# Mutating a nanobody against a MafI family immunity protein

Our target is a MafI family immunity protein from Chloroflexota.

Target sequence, possibly a single domain: MILTRQTVSDKLLEYLNQHITLADLVDWAENTFVDGVLEPDEDVDLLNDILGYLAAADTAQFPLTWDVCADFLDKLGVKVQVVAVRQAS

Starting nanobody, numbered sequentially along the chain: QVQLVETGGGLVQPGGSLRLSCTASGFTFSTSFMNWVRQAPGKGLEWLSGINDDGSHTYYADSVKGRFTISRDNAKNTLYLQMNSLQPDDTAVYFCAKLTPAQIRSLRRGDGGIWGQGTQVTVSS

Computed backbone of the complex, before any changes:
């Protein structure tokens, strides 16, 4: 697997869009740390720090909150905004 | 050369305070998740606190929450730990370390990351 900023941001967005569970994301981060190959021009420290956090995000000490997700996505070049639409019942 | 150097340790009475400093060189401090870890005599490593790259997120072990405050000054490549309400059980060697949360989760003696040499803190009458 080729590891880039987009690879990491895409996976985090899959989680936020509820296509995968937190457990799936944590497992992916652990496996990607072992099996991933960074593109030569990528920021190794940034990607390793984000993956290192995600691989522990199932613990009470390092929760994966919205603020953490937004911070990671911004550093990966993705701006996110939450838009809520009121539905009539 | 990659280096972390801790200062500010010493002898303090119970209930006292100390501020530890850690100066980084040889790696990009401003983008690093940074930590304080301690080792009491004859015991294993205990993670205490972590801080993300810009200081916007801080993390604490339950044993020190409310008493210790982590901070950083990226312009000076320096990490800080303000320790208040110190007790004899806080006696330990305190290390500054570059570790990810995954490394903290499975923390082992000197395994992975970048570590300082440590500074001794002794809390005693």
């Amino acid at each position: 697997m080729i590891l880039t900023r987009q690879t990491v941001s895409d996976k985090l967005l899959e989680y936020l869009n509820q296509h995968i569970t937190l457990a799936d994301l944590v497992d992916w981060a652990e496996n990607t740390f072992v099996d991933g190959v960074l593109e030569p021009d990528e920021d190794v420290d940034l990607l390793n720090d984000i993956l290192g956090y995600l691989a522990a995000a199932d613990t009470a000490q390092f929760p994966l909150t919205w603020d953490v997700c937004a911070d990671f996505l911004d550093k990966l070049g993705v701006k996110v905004q939450v838009v809520a639409v009121r539905q009539a019942s | 050369q990659v280096q972390l150097v801790e200062t500010g340790g010493g002898l303090v009475q119970p209930g006292g305070s100390l501020r530890l400093s850690c100066t980084a060189s040889g790696f990009t401090f401003s983008t690093s998740f940074m930590n304080w870890v301690r080792q009491a005599p004859g015991k294993g490593l205990e993670w205490l606190s972590g801080i993300n790259d810009d200081g916007s997120h801080t993390y604490y072990a339950d044993s020190v929450k409310g008493r210790f405050t982590i901070s950083r000054d990226n312009a000076k490549n320096t990490l800080y730990l303000q320790m208040n309400s110190l007790q004899p059980d806080d006696t330990a060697v305190y290390f500054c370390a570059k570790l990810t949360p995954a490394q903290i989760r499975s923390l082992r003696r000197g395994d992975g990351g970048i570590w300082g040499q440590g500074t001794q803190v002794t809390v005693s009458s």

Every structure and outcome you will meet here is predicted, and none is measured.

## 1. Arginine 105 to lysine

We begin in the binder's CDR3 loop, changing arginine 105 to lysine. The arginine forms salt bridges with target Glu30 and Asp58 and a hydrogen bond to the Ala55 backbone.

The candidate ranks higher and becomes our reference, the design to beat. Lysine keeps those interactions and also rests against target Ala56 and Thr59, so its slimmer tip may fit this setting better.

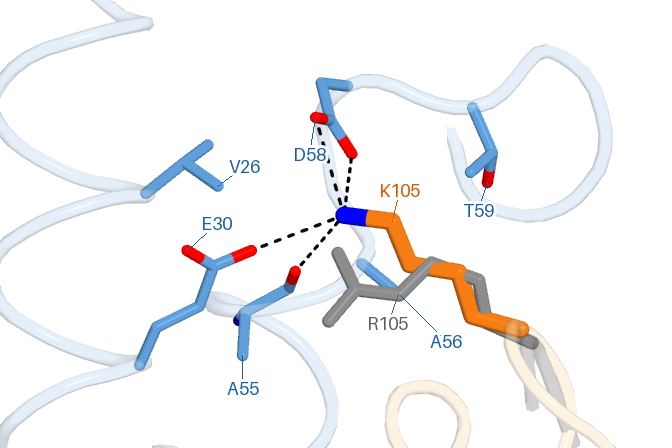
Arginine 105 (gray) to lysine (orange), with target Val26, Glu30, Ala55, Ala56, Asp58 and Thr59 in blue. Only one of the repeated predictions is pictured each time, with dashes for its possible hydrogen bonds; the text counts only contacts that most of the models share.

## 2. Serine 30 to asparagine

In CDR1 we change serine 30, which has no lasting target contact, to asparagine. The mutation is predicted to be harmless, and the reference stands. Asparagine finds no partner either.

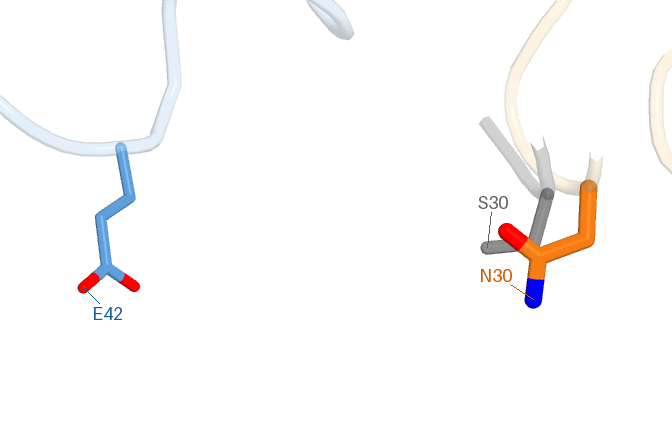
Serine 30 to asparagine, with target Glu42.

## 3. Histidine 57 to phenylalanine

Now take histidine 57 to phenylalanine, in CDR2. The histidine only grazes target Asp67, Val68 and Asp71.

This is a predicted gain, and we carry it forward. Phenylalanine lies against all three residues, suggesting that a larger, nonpolar ring covers this stretch of helix better.

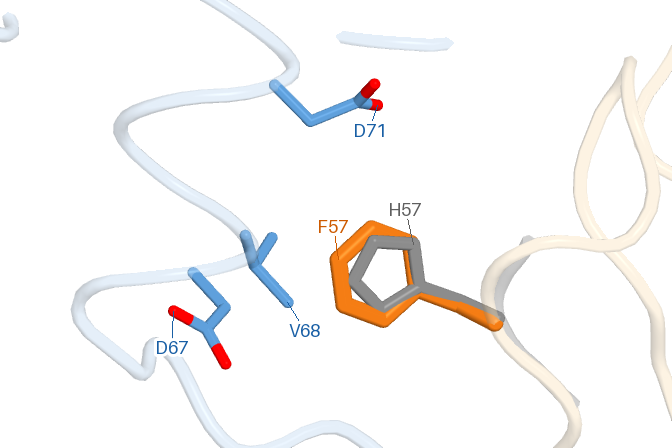
Histidine 57 to phenylalanine, with target Asp67, Val68 and Asp71.

## 4. Proline 101 to isoleucine

Back in CDR3, we change proline 101 to isoleucine. The proline nestles against target Gly52, Tyr53 and Phe62.

The candidate ranks far lower. Isoleucine reaches the same residues, but binder Phe33 leaves target Phe62, and target Gly52 loses its packing with binder Thr100 and its backbone hydrogen bond with binder Ala102. Proline's rigid ring probably shapes the loop for its neighbors.

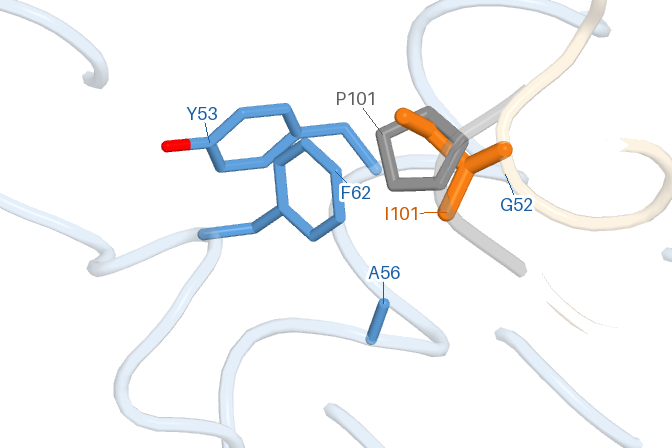
Proline 101 to isoleucine, with target Gly52, Tyr53, Ala56 and Phe62.

## 5. Positions 56, 102 and 105

Here we combine serine 56 to arginine, alanine 102 to leucine and lysine 105 to arginine. The CDR2 serine has no stable partner, the CDR3 alanine touches and hydrogen-bonds target Gly52, and the lysine bridges target Glu30 and Asp58.

The result is a tie, so we keep the reference. Arg56 pairs with target Asp71, and Leu102 adds contact with target Glu30, Phe33 and Ala55. Binder Asp54 gains a salt bridge to target Lys75, while Arg105 lacks the one to target Glu30. Gains and losses may be canceling.

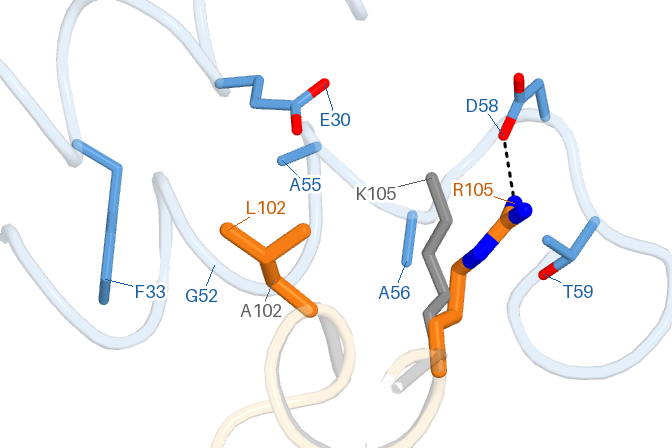
Lysine 105 to arginine and alanine 102 to leucine, with target residues including Glu30, Phe33, Gly52 and Asp58.

## 6. Proline 101 to aspartate

What about proline 101 to aspartate, where the ring meets target Gly52, Tyr53 and Phe62?

The predicted loss is large. No reliable binding arrangement emerges, so we have no new contacts to read. Plausibly the loop loses its brace, and a charge sits poorly against aromatic rings.

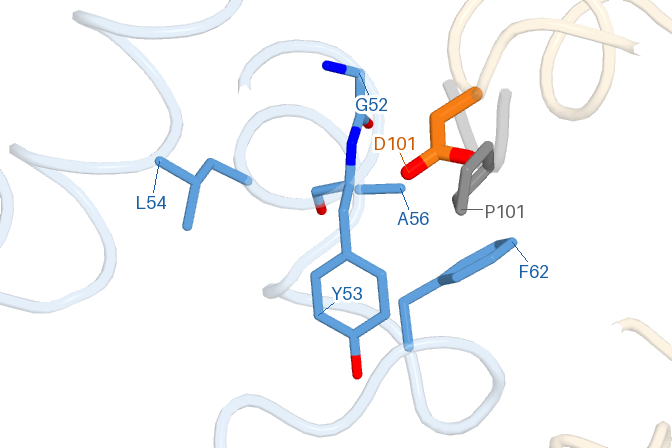
Proline 101 to aspartate, with target Gly52, Tyr53, Leu54, Ala56 and Phe62.

## 7. Lysine 105 to arginine

We now take lysine 105 to arginine alone. The lysine engages target Glu30, Ala55, Ala56, Asp58 and Thr59.

This candidate underperforms badly in silico. Arginine keeps the salt bridges and hydrogen bond and loses only the packing against target Ala56, which hardly explains so large a drop. Still, the direction agrees with candidate 1, and suggests that the other mutations in candidate 5 together offset a cost.

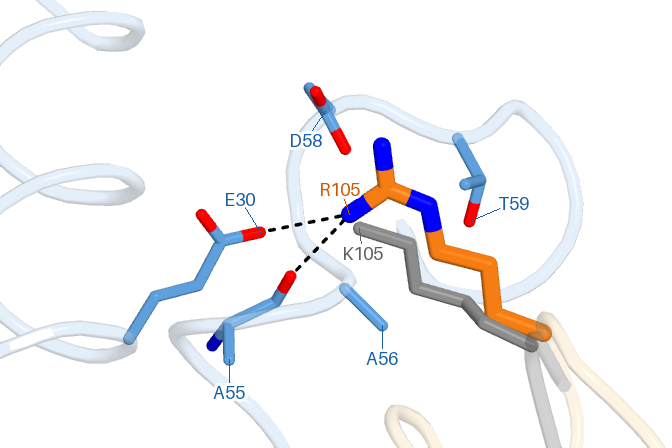
Lysine 105 to arginine, with target Glu30, Ala55, Ala56, Asp58 and Thr59.

## 8. Positions 32, 57 and 59

Next come serine 32 to leucine, phenylalanine 57 to glycine and tyrosine 59 to asparagine. The CDR1 serine brushes target Asp49. In CDR2, the phenylalanine covers target Asp67, Val68 and Asp71, while the tyrosine leans on target Tyr53 and Phe62, hydrogen-bonding the former.

The combination is predicted to be very harmful, and the binder cannot be placed with confidence. Removing two aromatic rings is a likely cause, though we cannot apportion the blame.

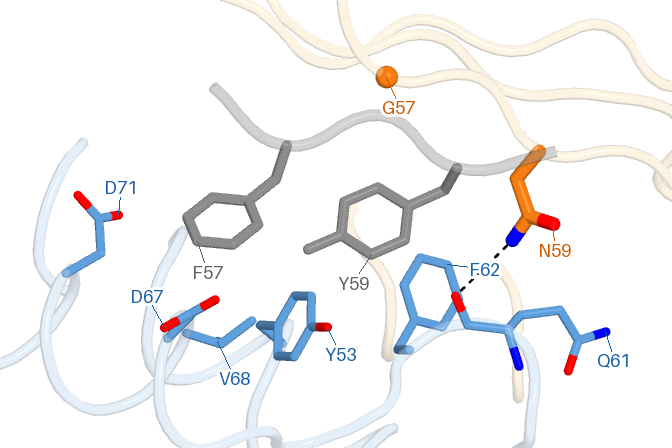
Tyrosine 59 to asparagine and phenylalanine 57 to glycine, with target residues including Tyr53, Phe62 and Val68.

## 9. Positions 31, 32 and 102

Consider threonine 31 to lysine, serine 32 to asparagine and alanine 102 to phenylalanine. Both CDR1 residues skim target Asp49, and the alanine sits on target Gly52.

The candidate outperforms the reference in silico and replaces it. Lys31 forms a salt bridge with target Asp43 and lies against Asp45, while Asn32 makes only light contact. Phe102 keeps the backbone bond to target Gly52 and spreads over target Glu30, Phe33 and Ala55. Binder Asp54 gains a bridge to target Lys75, and binder Lys105 loses its bridge to target Glu30. Charge pairing and broader packing may both contribute, but neither is isolated.

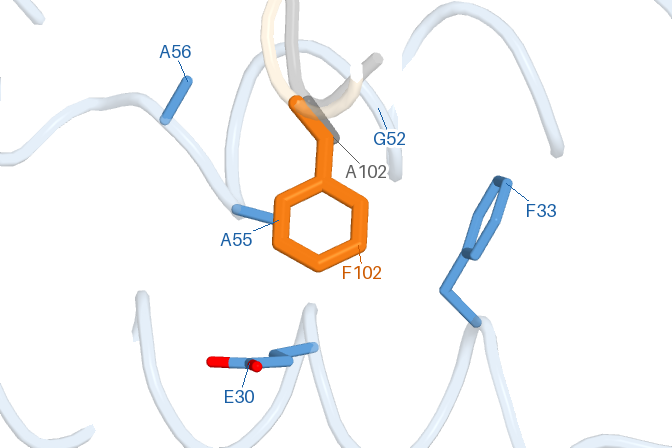
Alanine 102 to phenylalanine, with target Glu30, Phe33, Gly52, Ala55 and Ala56.

## 10. Serine 56 to arginine

We change serine 56, now just reaching target Asp71, to arginine. The ranking holds level, and we keep serine. Arginine does form a salt bridge with that aspartate, but competition from water may leave it worth little.

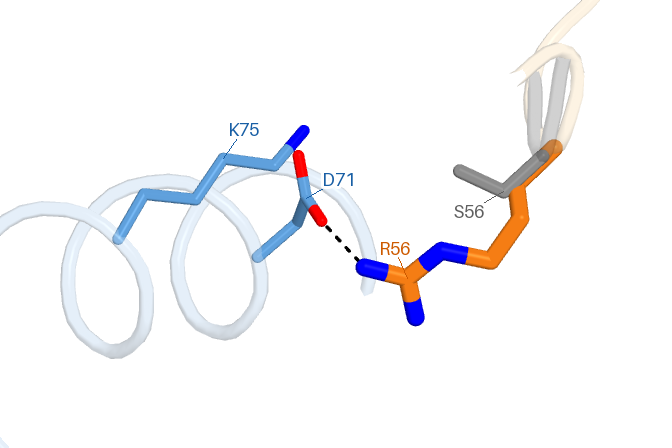
Serine 56 to arginine, with target Asp71 and Lys75.

## 11. Aspartate 53 to serine

In CDR2 we take aspartate 53 to serine. The aspartate pairs with target Lys75 but also sits near the like charges of target Asp49 and Asp71.

We see neither predicted gain nor loss, and the reference stays. Serine only faintly contacts target Asp49 and Lys75, so we may have removed attraction and repulsion in similar measure.

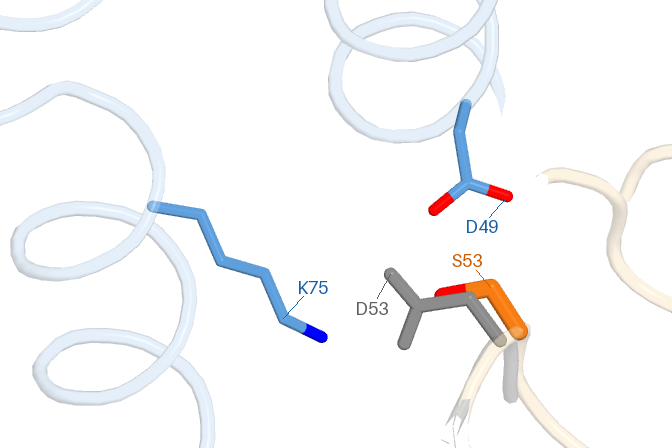
Aspartate 53 to serine, with target Asp49 and Lys75.

## 12. Positions 28, 54 and 59

This candidate joins threonine 28 to serine, aspartate 54 to glutamate and tyrosine 59 to glutamate. The CDR1 threonine grazes target Asp45, the aspartate bridges target Lys75 near Asp71, and the tyrosine holds target Tyr53 and Phe62.

It ranks much lower. Glu59 touches target Gln61 in place of those rings, Glu54 loses the bridge but stays near target Asp71, and Ser28 has no firm contact. Binder Phe57 also slips off target Asp67 and Asp71. Losing the tyrosine is a suspect shared with candidate 8, though neither tests it alone.

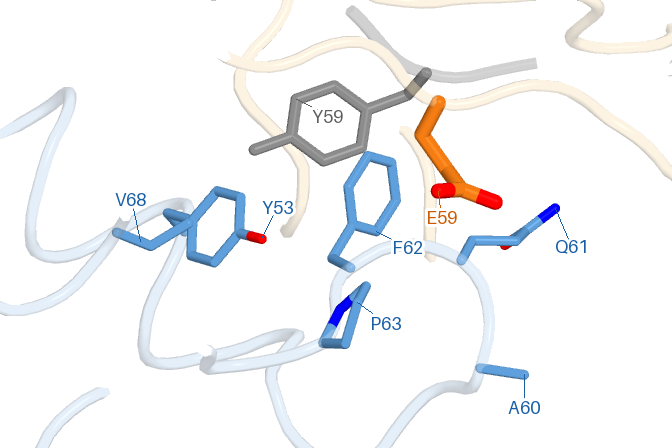
Tyrosine 59 to glutamate, with target residues including Tyr53, Gln61 and Phe62.

## 13. Glutamine 103 to glutamate

In CDR3 we change glutamine 103, which has no consistent target partner, to glutamate. The candidate ranks alongside the reference and is set aside. Glutamate also stays unengaged, probably too distant for its charge to matter.

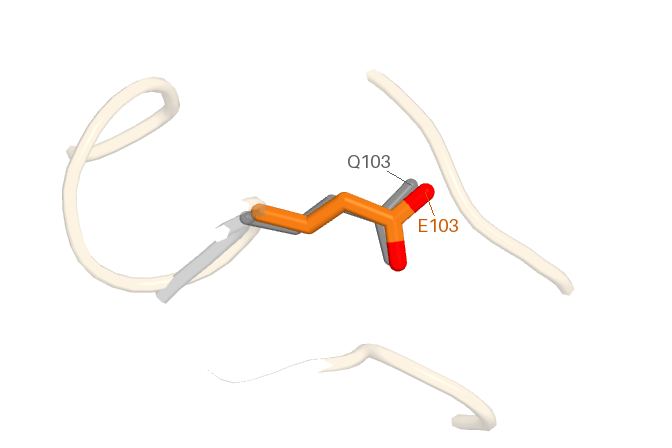
Glutamine 103 to glutamate, with no target residue near enough to draw.

## 14. Asparagine 32 to isoleucine

We return to CDR1 for asparagine 32 to isoleucine. The asparagine lightly touches target Asp45 and Asp49.

The swap is predicted to be harmless, leaving the reference unchanged. Isoleucine settles against target Asp45 while binder Asp54 loses its bridge to target Lys75, perhaps an even trade.

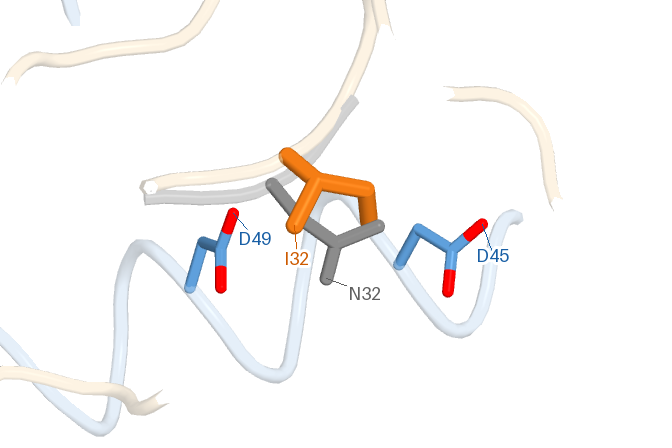
Asparagine 32 to isoleucine, with target Asp45 and Asp49.

## 15. Tyrosine 59 to tryptophan

Suppose we change tyrosine 59 to tryptophan, where it meets target Tyr53 and Phe62.

The two perform comparably in silico, and tyrosine stays. Tryptophan preserves the packing and the hydrogen bond to target Tyr53. Other contacts shuffle: binder Lys105 regains target Glu30, for example, while binder Thr100 leaves target Gly52. Apparently either hydrogen-bonding aromatic can serve.

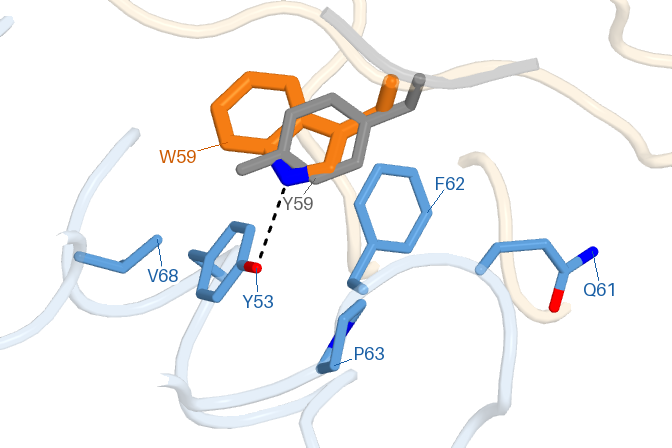
Tyrosine 59 to tryptophan, with target Tyr53, Gln61, Phe62, Pro63 and Val68.

## 16. Phenylalanine 33 to isoleucine

In the binder's CDR1, we change phenylalanine 33 to isoleucine. Its ring touches target Phe62, and its backbone hydrogen-bonds target Asp49.

This is a predicted loss. Isoleucine keeps the backbone bond but rests on target Asp49 instead of Phe62. Binder Asp54 loses its bridge to target Lys75, and binder Tyr59 its hydrogen bond to target Tyr53. The shorter, branched side chain probably supports the aromatic cluster less well.

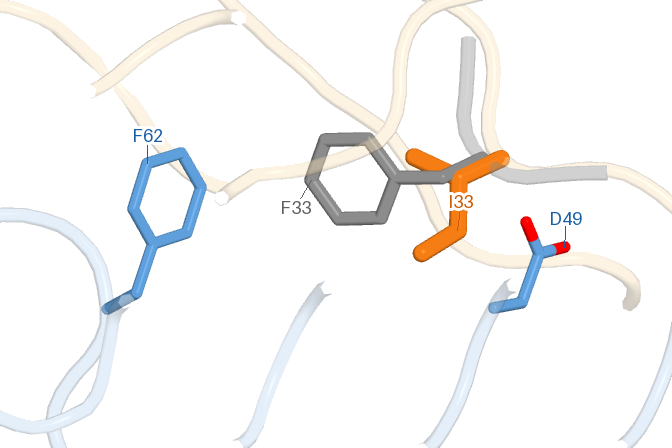
Phenylalanine 33 to isoleucine, with target Asp49 and Phe62.

## What this target wants

Our best design is candidate 9, which ranks far higher than the start and has a confidently predicted interface. It carries Lys31, Asn32, Phe57, Phe102 and Lys105.

Its sequence: QVQLVETGGGLVQPGGSLRLSCTASGFTFSKNFMNWVRQAPGKGLEWLSGINDDGSFTYYADSVKGRFTISRDNAKNTLYLQMNSLQPDDTAVYFCAKLTPFQIKSLRRGDGGIWGQGTQVTVSS

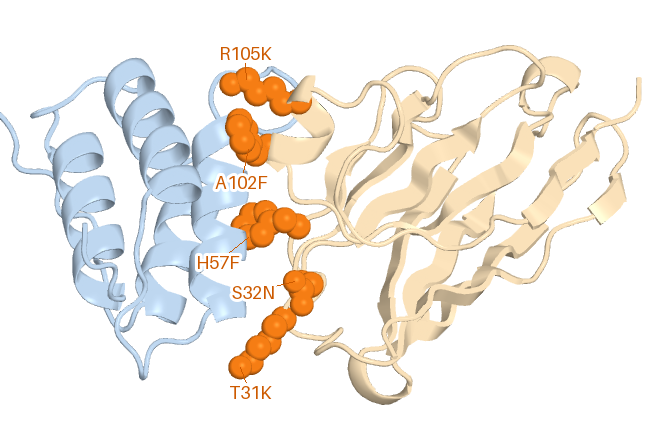
The final complex, with the target pale blue, the binder pale orange and mutated side chains as orange spheres.

The predictions favor a largely nonpolar cluster around target Phe62 and neighboring Tyr53, built from binder Phe33, Tyr59 and Pro101 with the untested Trp47 and Ile104. On the binder, they prefer proline at 101, phenylalanine at 33 and 57, tyrosine or tryptophan at 59, and lysine at 105, facing target Asp58. Binder Lys31, Asn32 and Phe102 are supported only as a group.

Mutations tried at binder positions 30, 53, 56 and 103 make little predicted difference, even when they add a salt bridge. The predictions argue against replacing Pro101, restoring Arg105 alone, or trading the interface's aromatic rings for smaller or charged side chains.